# Side-chain swaps in an antibody Fv against a CDGSH iron-sulfur domain

The site posed a problem of mixed chemistry: arginines and a lysine lay among polar loops and a few hydrophobic side chains, so a binder had to accommodate charge, hydrogen bonding and packing together. The target was a CDGSH iron-sulfur domain-containing protein from Acidobacteriota. All structures and binding effects were computed, and only experiments could confirm them.

Target sequence: MGDFKVIVRNNGPYRLEGEGITICDQEGRVYGLAGRTVVSLCRCGHSANKPFCDGTHNKVGFQSECQAHELPPPQAEGVVTERRMIEENPGESDWCSSRTA

Starting Fv: VH: QVQLLQGGAGLLKPSETLSLTCAVYGGSVSDIAISWIRQPPGKGLEWIGEIALYGITHYNPSLESRISISVDTSKNQVFLRVRFVTAADTAVYFCSGEDAEDGSGGKEIIWGQGTMVTVSS VL: DIVMTQSPLSLPVTPGEPASISCRSSQSLLYKNGGAPLVWYLQKPGQAPHLLIYLASKRASGVPGRFSGSGSGTDFTLKISRVEVEDVGVYYCMQQYGTSDTFGQGTKLEIK

Predicted structure:
């Protein structure tokens, strides 16, 4: 069983849990995690320690509630297929929608 | 639910190092941002600094050269040290805490009981 | 540093009457896509402060409805619609913008 997961906290960070977490900058350089198996990443955009969460989401009153949903399948040829729009959580910068399995 | 219990010495001579503790009960210090605030007798509140997730610290710029805040996760405690104290450091010192990851409803900030620190002149 | 200026510094009030406390910041506290990180504390005599208002206008759990906060940017107000004897103490605003928090000077509310 893979033990790695990302938990999207309501009104808070992306919480990464697992062994061997690797986070890189765009040049491929690895952030030092000092052996941590739990790391939280900024979702509100206001952390003073980006990419890591520093609690600022509480200070700014960040509001974002997400429910798991399915992404569309990858497109093999770049052909656009018609899809019904899935209702999303209004007023937030990230895409969150409800979807029944 | 979360409780903060303060400890440390209350009477110092000038030039000594002030050492205070803030012990966390009912929660993990790894999930809580802890701030230190002081209040000289008869005066207002002054923010000293904080220690947030991953041990990242921020300090009041006017005190930064003399203070350090640290965490010991094995003891579930946060520490404040103030070097080279003077009579101006006489105050009640508080720690306060907030869950740094939880963004659910209702904000809760817990305060320690305060520790009176006197620096004799 | 962001300077927080409270007025008045002393506020004698008759029970049952309203009270209003002003807090002004030396620069705007508004985050893009967020609220104002402005809190109000009450410190009753002999006690640690306790939270009244956060995000400028939201009441903390257990805070009576007679307390309300308003304002944005640089100008903030705490109002008590009907002062009660238990409301005596010192009221502080505090800003949490960026990485260095600062308090206002405090407003002492007392019964006259």
């Amino acid at each position: 069983m893979g033990d790695f997961k990302v938990i999207v906290r309501n009104n808070g960070p992306y919480r990464l849990e697992g062994e061997g977490i690797t986070i890189c900058d765009q040049e491929g350089r690895v952030y030092g995690l000092a052996g941590r198996t739990v790391v939280s990443l900024c979702r509100c955009g206001h952390s003073a320690n980006k990419p890591f969460c520093d609690g600022t989401h509480n200070k700014v009153g960040f509001q974002s509630e997400c429910q798991a949903h399915e992404l569309p399948p990858p497109q093999a040829e770049g052909v656009v297929t018609e899809r019904r729009m899935i209702e999303e959580n209004p007023g937030e910068s990230d895409w969150c929608s409800s979807r029944t399995a | 639910q979360v409780q903060l219990l303060q400890g440390g010495a209350g009477l110092l001579k000038p030039s000594e190092t002030l050492s205070l503790t803030c012990a966390v009960y009912g929660g993990s210090v790894s999930d809580i941002a802890i701030s230190w605030i002081r209040q000289p007798p008869g005066k207002g509140l002054e923010w000293i600094g904080e220690i947030a997730l991953y041990g990242i610290t921020h300090y009041n710029p006017s005190l930064e050269s003399r203070i350090s805040i640290s965490v010991d996760t094995s003891k579930n405690q946060v520490f404040l040290r103030v070097r080279f104290v003077t009579a101006a450091d006489t105050a009640v010192y508080f720690c306060s805490g907030e869950d740094a990851e939880d963004g659910s409803g209702g904000k809760e900030i817990i305060w320690g009981q305060g520790t009176m620190v006197t620096v004799s002149s | 540093d962001i300077v927080m200026t409270q007025s008045p510094l002393s506020l004698p009030v008759t029970p049952g009457e309203p009270a209003s406390i002003s807090c002004r910041s030396s620069q705007s506290l508004l985050y893009k896509n967020g609220g104002a990180p402005l809190v109000w504390y009450l410190q009753k005599p002999g006690q640690a402060p306790h939270l009244l208002i956060y995000l400028a206008s939201k009441r903390a759990s257990g805070v009576p409805g007679r307390f309300s906060g308003s304002g944005s940017g640089t100008d903030f107000t705490l109002k008590i619609s009907r002062v009660e004897v238990e409301d005596v103490g010192v009221y502080y605003c505090m800003q949490q913008y960026g990485t260095s928090d600062t308090f206002g000077q405090g407003t002492k509310l007392e019964i006259k």

Numbering is sequential along each chain.

## 1. Heavy-chain Y54R and G103H

I'd call heavy-chain Y54R with G103H a predicted loser for binding. In CDR-H2, Y54 had packed against target R36 and F52 and hydrogen-bonded to the S40 backbone, while G103 in CDR-H3 had bonded through its backbone to target N11. Neither replacement could be placed reliably, so contacts offered no explanation. The starting design remained the running best.

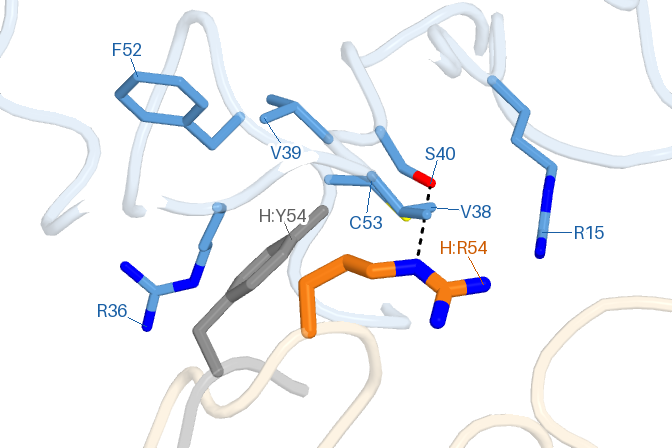
Heavy-chain Y54R near target R36, S40 and F52, with the old side chain gray, the new one orange and target residues blue. Dashes in these pictures mark polar contacts in a single prediction; some don't hold up in repeat predictions, and the text doesn't count them.

## 2. Heavy-chain G106L and light-chain D101H

For heavy-chain G106L with light-chain D101H, the model indicated improved binding, and both were kept. The CDR-H3 leucine made no stable contact, and the CDR-L3 histidine only grazed target K59, as the aspartate had. Heavy-chain E98 gained a salt bridge to K59, so the benefit may have been indirect.

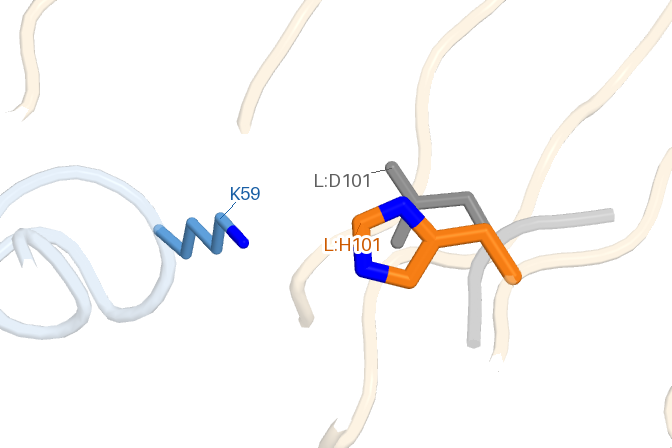
Light-chain D101H beside target K59.

## 3. Heavy-chain I56Y and light-chain K32S and G35N

For this binder, heavy-chain I56Y with light-chain K32S and G35N was predicted to help binding, and all were carried forward. Where isoleucine had brushed target N49, the larger CDR-H2 tyrosine packed against A48 and N49 and hydrogen-bonded to the A48 backbone. In CDR-L1, S32 gave up a backbone bond to target H46, but N35 bonded to the backbone of both V60 and G61, where glycine had bonded only to V60. Satisfying exposed backbone groups plausibly contributed.

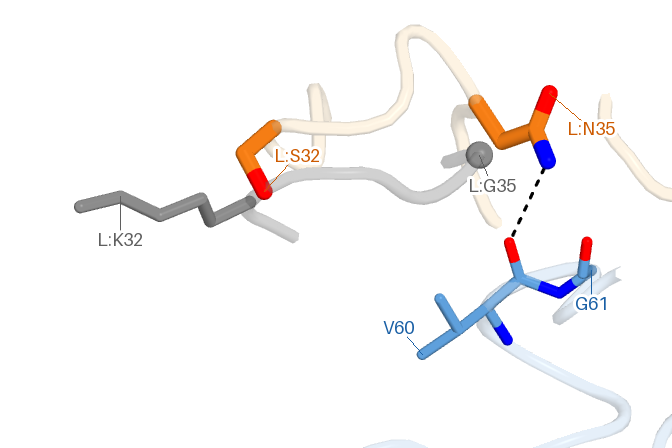
Light-chain G35N and K32S with target V60 and G61.

## 4. Heavy-chain Y54W and E101D

Relative to the running best, heavy-chain Y54W with E101D seemed to disfavor the modelled complex and was discarded. Tryptophan lay against target V38 and V39, abandoning the tyrosine's contacts. In CDR-H3, E101 had formed salt bridges with target R9 and R15 and hydrogen bonds with S40 and H57. The shorter aspartate retained only the R15 bridge. Either loss could have mattered.

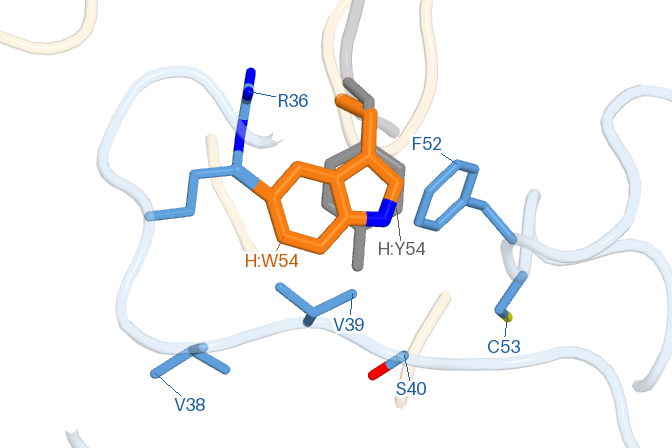
Heavy-chain Y54W among target R36, V38, V39, S40 and F52.

## 5. Heavy-chain Y54L, D102S and G103V

After heavy-chain Y54L, D102S and G103V, predicted affinity fell, and the running best stood. Leucine preserved packing on target R36 and F52 and gained a backbone bond to R36, but had no hydroxyl to offer S40. In CDR-H3, S102 lost the aspartate's salt bridge to target R9 and backbone bond to N58, and V103 lost the bond to N11. No single swap could be blamed.

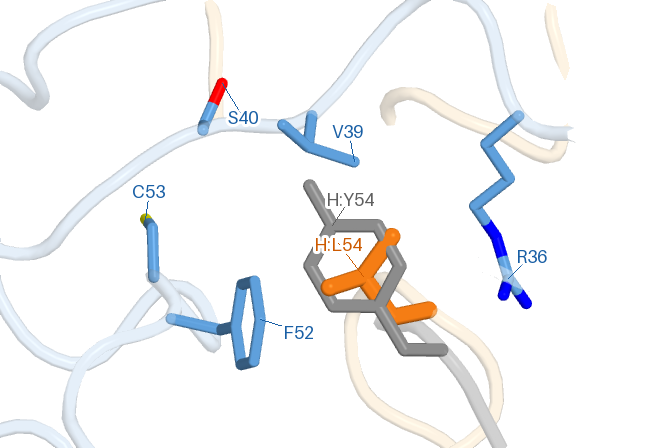
Heavy-chain Y54L near target R36, S40 and F52.

## 6. Heavy-chain G103P and light-chain L55K

The variant carrying heavy-chain G103P and light-chain L55K underperformed the running best in computed binding and was dropped. Proline, which restricts the backbone and lacks an amide hydrogen, rested against target N11 without the glycine's hydrogen bond. In CDR-L2, lysine gave up the leucine's packing on target G61 and brought positive charge near K59, probably a poor match.

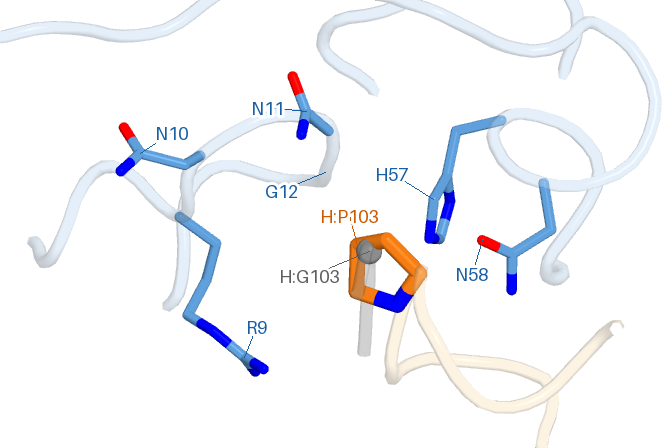
Heavy-chain G103P beside target N10, N11 and G12.

## 7. Heavy-chain Y56W and light-chain P37M

I'd count heavy-chain Y56W with light-chain P37M as a loser in predicted binding, and neither was kept. Tryptophan reproduced the tyrosine's contacts, and the CDR-L1 methionine extended the proline's packing from target K59 to V60. However, heavy-chain E101 lost its bridge to target R9, and light-chain N35 its bond to G61. The added bulk may have disturbed neighboring loops.

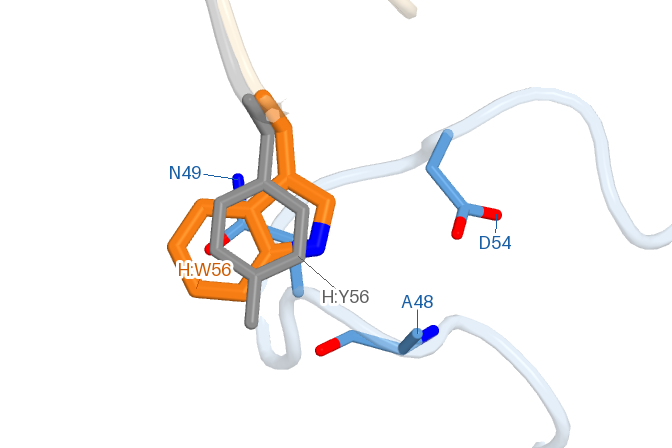
Heavy-chain Y56W with target A48 and N49.

## 8. Heavy-chain D102E and light-chain N33I and L55F

Modelling heavy-chain D102E with light-chain N33I and L55F gave impaired binding, so the set was rejected. E102 kept the salt bridge to target R9 but not the backbone bond to N58. I33 traded a hydrogen bond to the target V60 backbone for packing on C44, H46 and F62, while F55 spread across N58 to G61. The broader packing apparently did not repay the lost bonds.

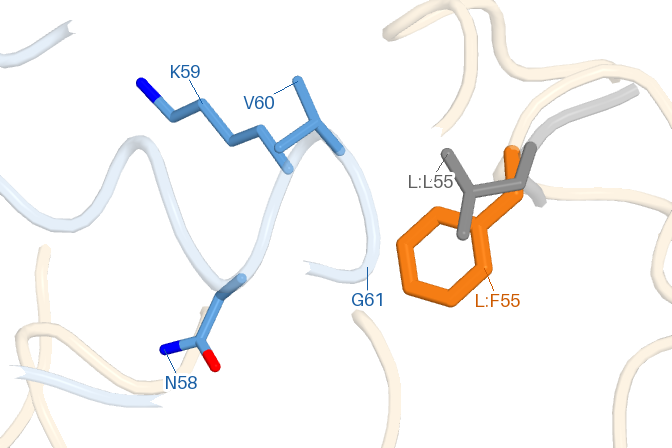
Light-chain L55F along target N58, K59, V60 and G61.

## 9. Heavy-chain E101S and light-chain Q96G

In this binder, heavy-chain E101S with light-chain Q96G was predicted to be binding-neutral, leaving the running best in place. Serine surrendered the salt bridges to target R9 and R15, and the CDR-L3 glycine lost the glutamine's packing on K59. Heavy-chain D31 picked up R15 and light-chain H101 hydrogen-bonded to K59. Such compensation suggested that the glutamate was dispensable.

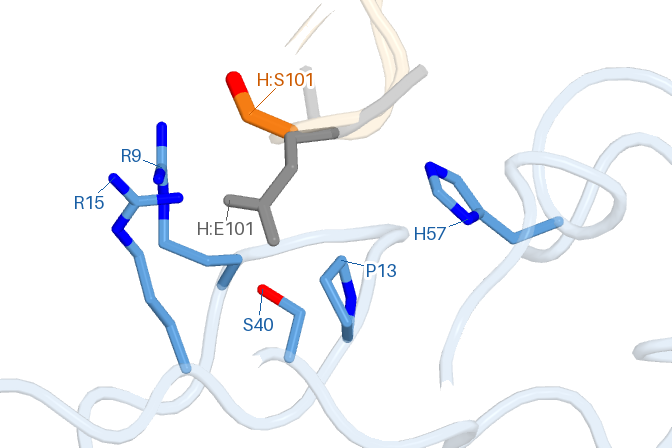
Heavy-chain E101S near target R9, P13 and R15.

## 10. Heavy-chain Y54V and light-chain Y31F

Against the running best, heavy-chain Y54V with light-chain Y31F appeared to disfavor complex formation in the model and was set aside. The short valine contacted target R36 but reached neither F52 nor S40. In CDR-L1, phenylalanine kept the tyrosine's packing on target V60 but lost H46. Thinner contact at both positions was a plausible cause.

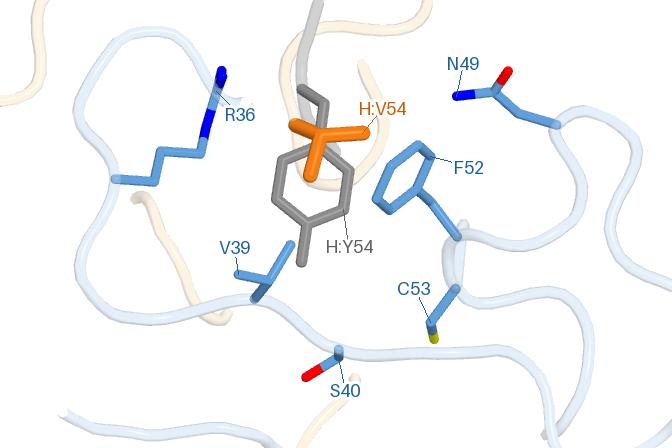
Heavy-chain Y54V near target R36, S40 and F52.

## 11. Heavy-chain Y54D and light-chain L55F

Heavy-chain Y54D and light-chain L55F brought an expected loss in affinity and were not retained. The aspartate hydrogen-bonded to target R36, N49 and C53, but left F52 and S40 and sat close to the target's own D54, a likely repulsion. Phenylalanine packed on target V60 and G61. The whole pose shifted, and heavy-chain D99 lost its backbone bond to target N58.

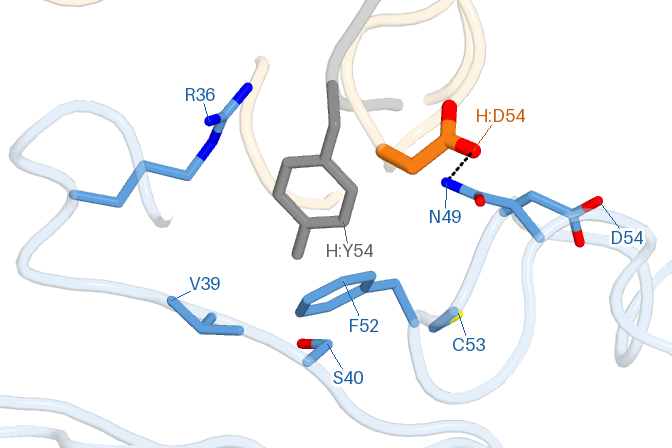
Heavy-chain Y54D with target R36, N49, C53 and D54.

## 12. Heavy-chain E101N and light-chain Q96L

With heavy-chain E101N and light-chain Q96L, the binder was predicted to outperform the running best, and replaced it. Asparagine gave up the salt bridges but kept the hydrogen bond to target S40 and added a backbone bond to R9. Leucine packed on target K59 as glutamine had, suiting the lysine's hydrocarbon stem. Heavy-chain D102 and G105 gained backbone bonds to target H57 and N58, respectively, so a better-seated CDR-H3 may have outweighed the lost charge pairing.

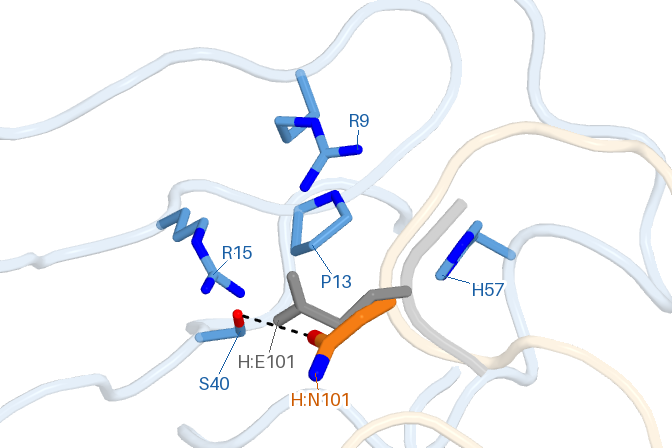
Heavy-chain E101N near target R9, R15 and S40.

## 13. Heavy-chain A100G and N101P

I'd call heavy-chain A100G with N101P a loser by a large predicted margin, and both were discarded. Alanine had only skimmed the target, whereas glycine made a backbone bond to N58. Proline packed on target P13 and bonded to H57 but forfeited R9 and S40. Heavy-chain Y56 also lost its hold on target A48, suggesting that altered CDR-H3 geometry had unsettled CDR-H2.

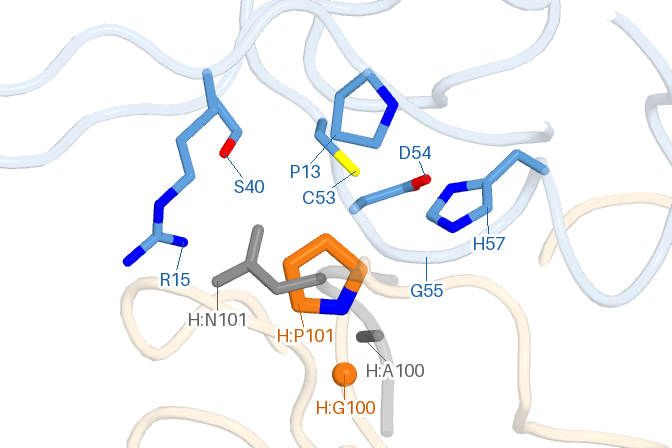
Heavy-chain N101P and A100G near target P13, S40 and H57.

## 14. Heavy-chain D102S and light-chain Y31V

The computed result for heavy-chain D102S with light-chain Y31V was improved binding, and the pair was adopted. Serine preserved the backbone bonds to target H57 and N58 and packed on R9, while the compact valine maintained packing on H46 and V60. Heavy-chain D99 and light-chain S32 gained hydrogen bonds to target N58 and H46, respectively. D102S had made no stable contact in step 5, so its fit evidently depended on its neighbors.

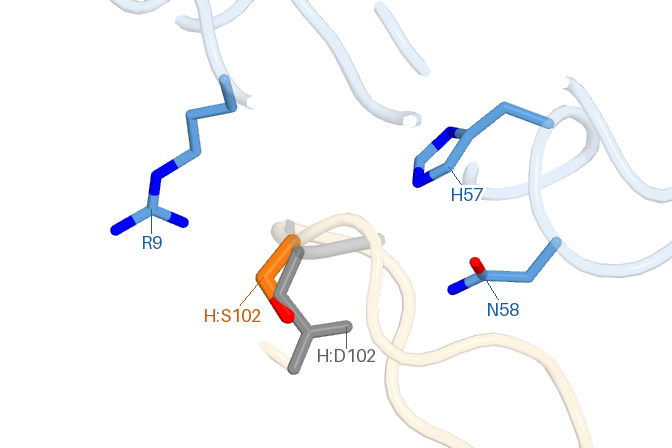
Heavy-chain D102S with target R9, H57 and N58.

## 15. Heavy-chain E98H and K107L

Here heavy-chain E98H with K107L, both in CDR-H3, was predicted to hinder binding, and the running best stood. E98 had by now regained its salt bridge to target K59, whereas histidine merely packed on N58. L107 scarcely reached N58, and the lysine had made no stable contact. The lost charge pair was a likely cost.

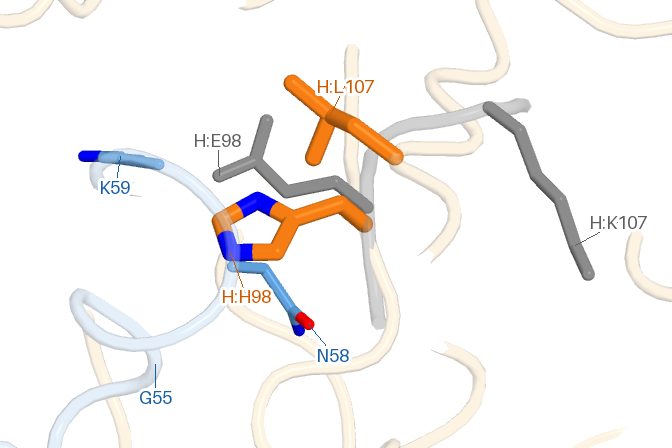
Heavy-chain E98H and K107L near target N58 and K59.

## 16. Heavy-chain G103N and K107L

Compared with the running best, heavy-chain G103N with K107L seemed to disfavor the predicted complex and was dropped. Where glycine had only brushed the target, asparagine hydrogen-bonded to R9 and the N10 backbone, and L107 now packed on N58. Yet heavy-chain E50 lost its salt bridge to target K59 and other CDR-H2 contacts loosened, perhaps outweighing the local gains.

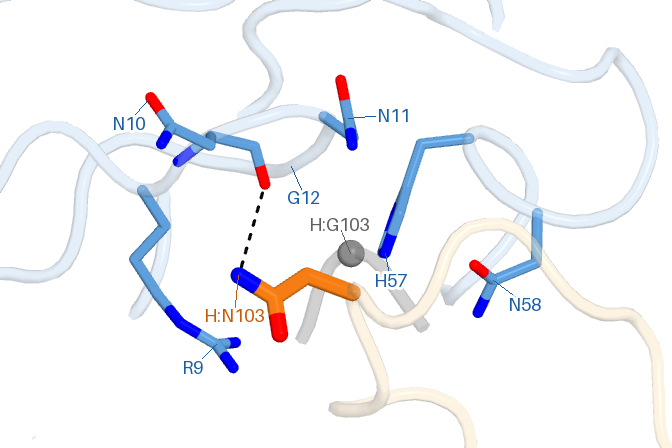
Heavy-chain G103N with target R9, N10 and N11.

## 17. Heavy-chain E98H and light-chain T99N

Following heavy-chain E98H and light-chain T99N, modelled affinity declined, and neither was kept. The CDR-L3 asparagine grazed target A48, as threonine had. Histidine again lost the bridge to target K59, and heavy-chain D99 again lost a hydrogen bond to N58. The repetition pointed to E98H, although it was never tested alone.

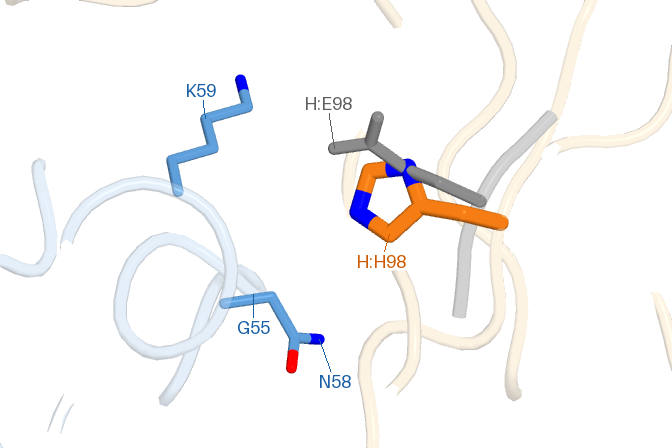
Heavy-chain E98H near target G55, N58 and K59.

## 18. Heavy-chain G103N and S104N

The binder bearing heavy-chain G103N and S104N underperformed the running best in predicted binding and was rejected. N103 made only glancing contacts, and N104 lost the serine's light touch on target N58. Heavy-chain D99 and N101 lost their bonds to target N58 and S40, respectively. Every variant replacing heavy-chain G103 had fared worse, suggesting that the loop needed glycine's flexibility or small size.

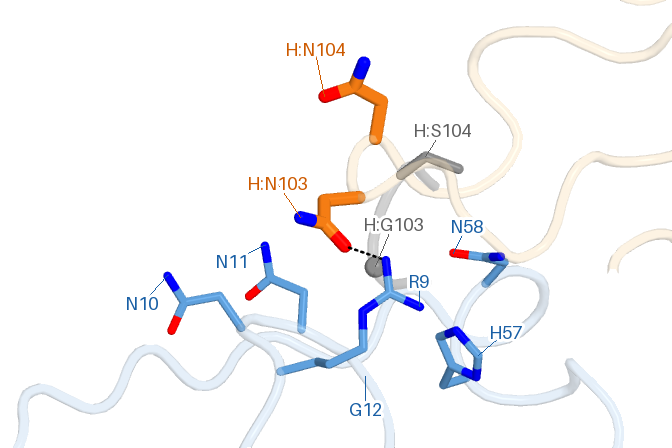
Heavy-chain G103N and S104N near target R9, N11 and N58.

## What the predictions favored

The overall best came from step 14. It carried heavy-chain I56Y, E101N, D102S and G106L and light-chain Y31V, K32S, G35N, Q96L and D101H. Its predicted binding was far better than the starting design's, although the modelled interface was only moderately certain.

Final Fv: VH: QVQLLQGGAGLLKPSETLSLTCAVYGGSVSDIAISWIRQPPGKGLEWIGEIALYGYTHYNPSLESRISISVDTSKNQVFLRVRFVTAADTAVYFCSGEDANSGSGLKEIIWGQGTMVTVSS VL: DIVMTQSPLSLPVTPGEPASISCRSSQSLLVSNGNAPLVWYLQKPGQAPHLLIYLASKRASGVPGRFSGSGSGTDFTLKISRVEVEDVGVYYCMQLYGTSHTFGQGTKLEIK

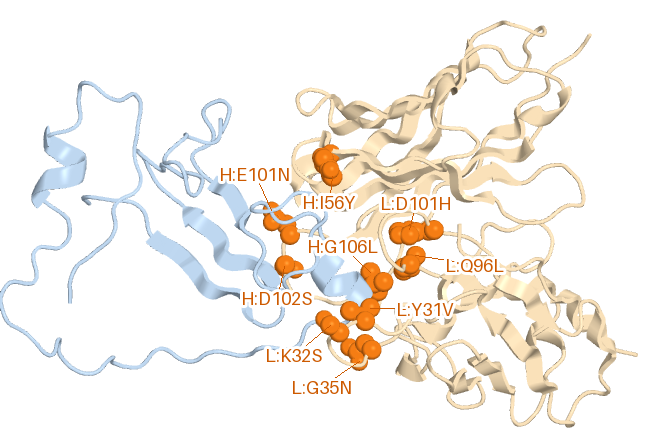
The final complex, with the target pale blue, the binder pale orange and side chains that differ from the start as orange spheres.

Because swaps always came in groups, these preferences were inferred. The predictions favored surrounding target K59 with acids at heavy-chain 50 and 98 and leucines at heavy-chain 106 and light-chain 96. They favored tyrosines at heavy-chain 54 and 56, each combining ring packing with a hydrogen bond to the target backbone, at S40 and A48 respectively.

Near target R9, S40, H57 and N58, small neutral polar residues at heavy-chain 101 and 102 sufficed, supported by D99 and a glycine at 103. Target H46, V60 and G61 suited aliphatic side chains at light-chain 31 and 55, serine at 32 and asparagines at 33 and 35.

The predictions argued against replacing heavy-chain Y54, E98 or G103, putting proline at heavy-chain 101, placing like charges near target D54 or K59, and adding bulk at the expense of existing hydrogen bonds.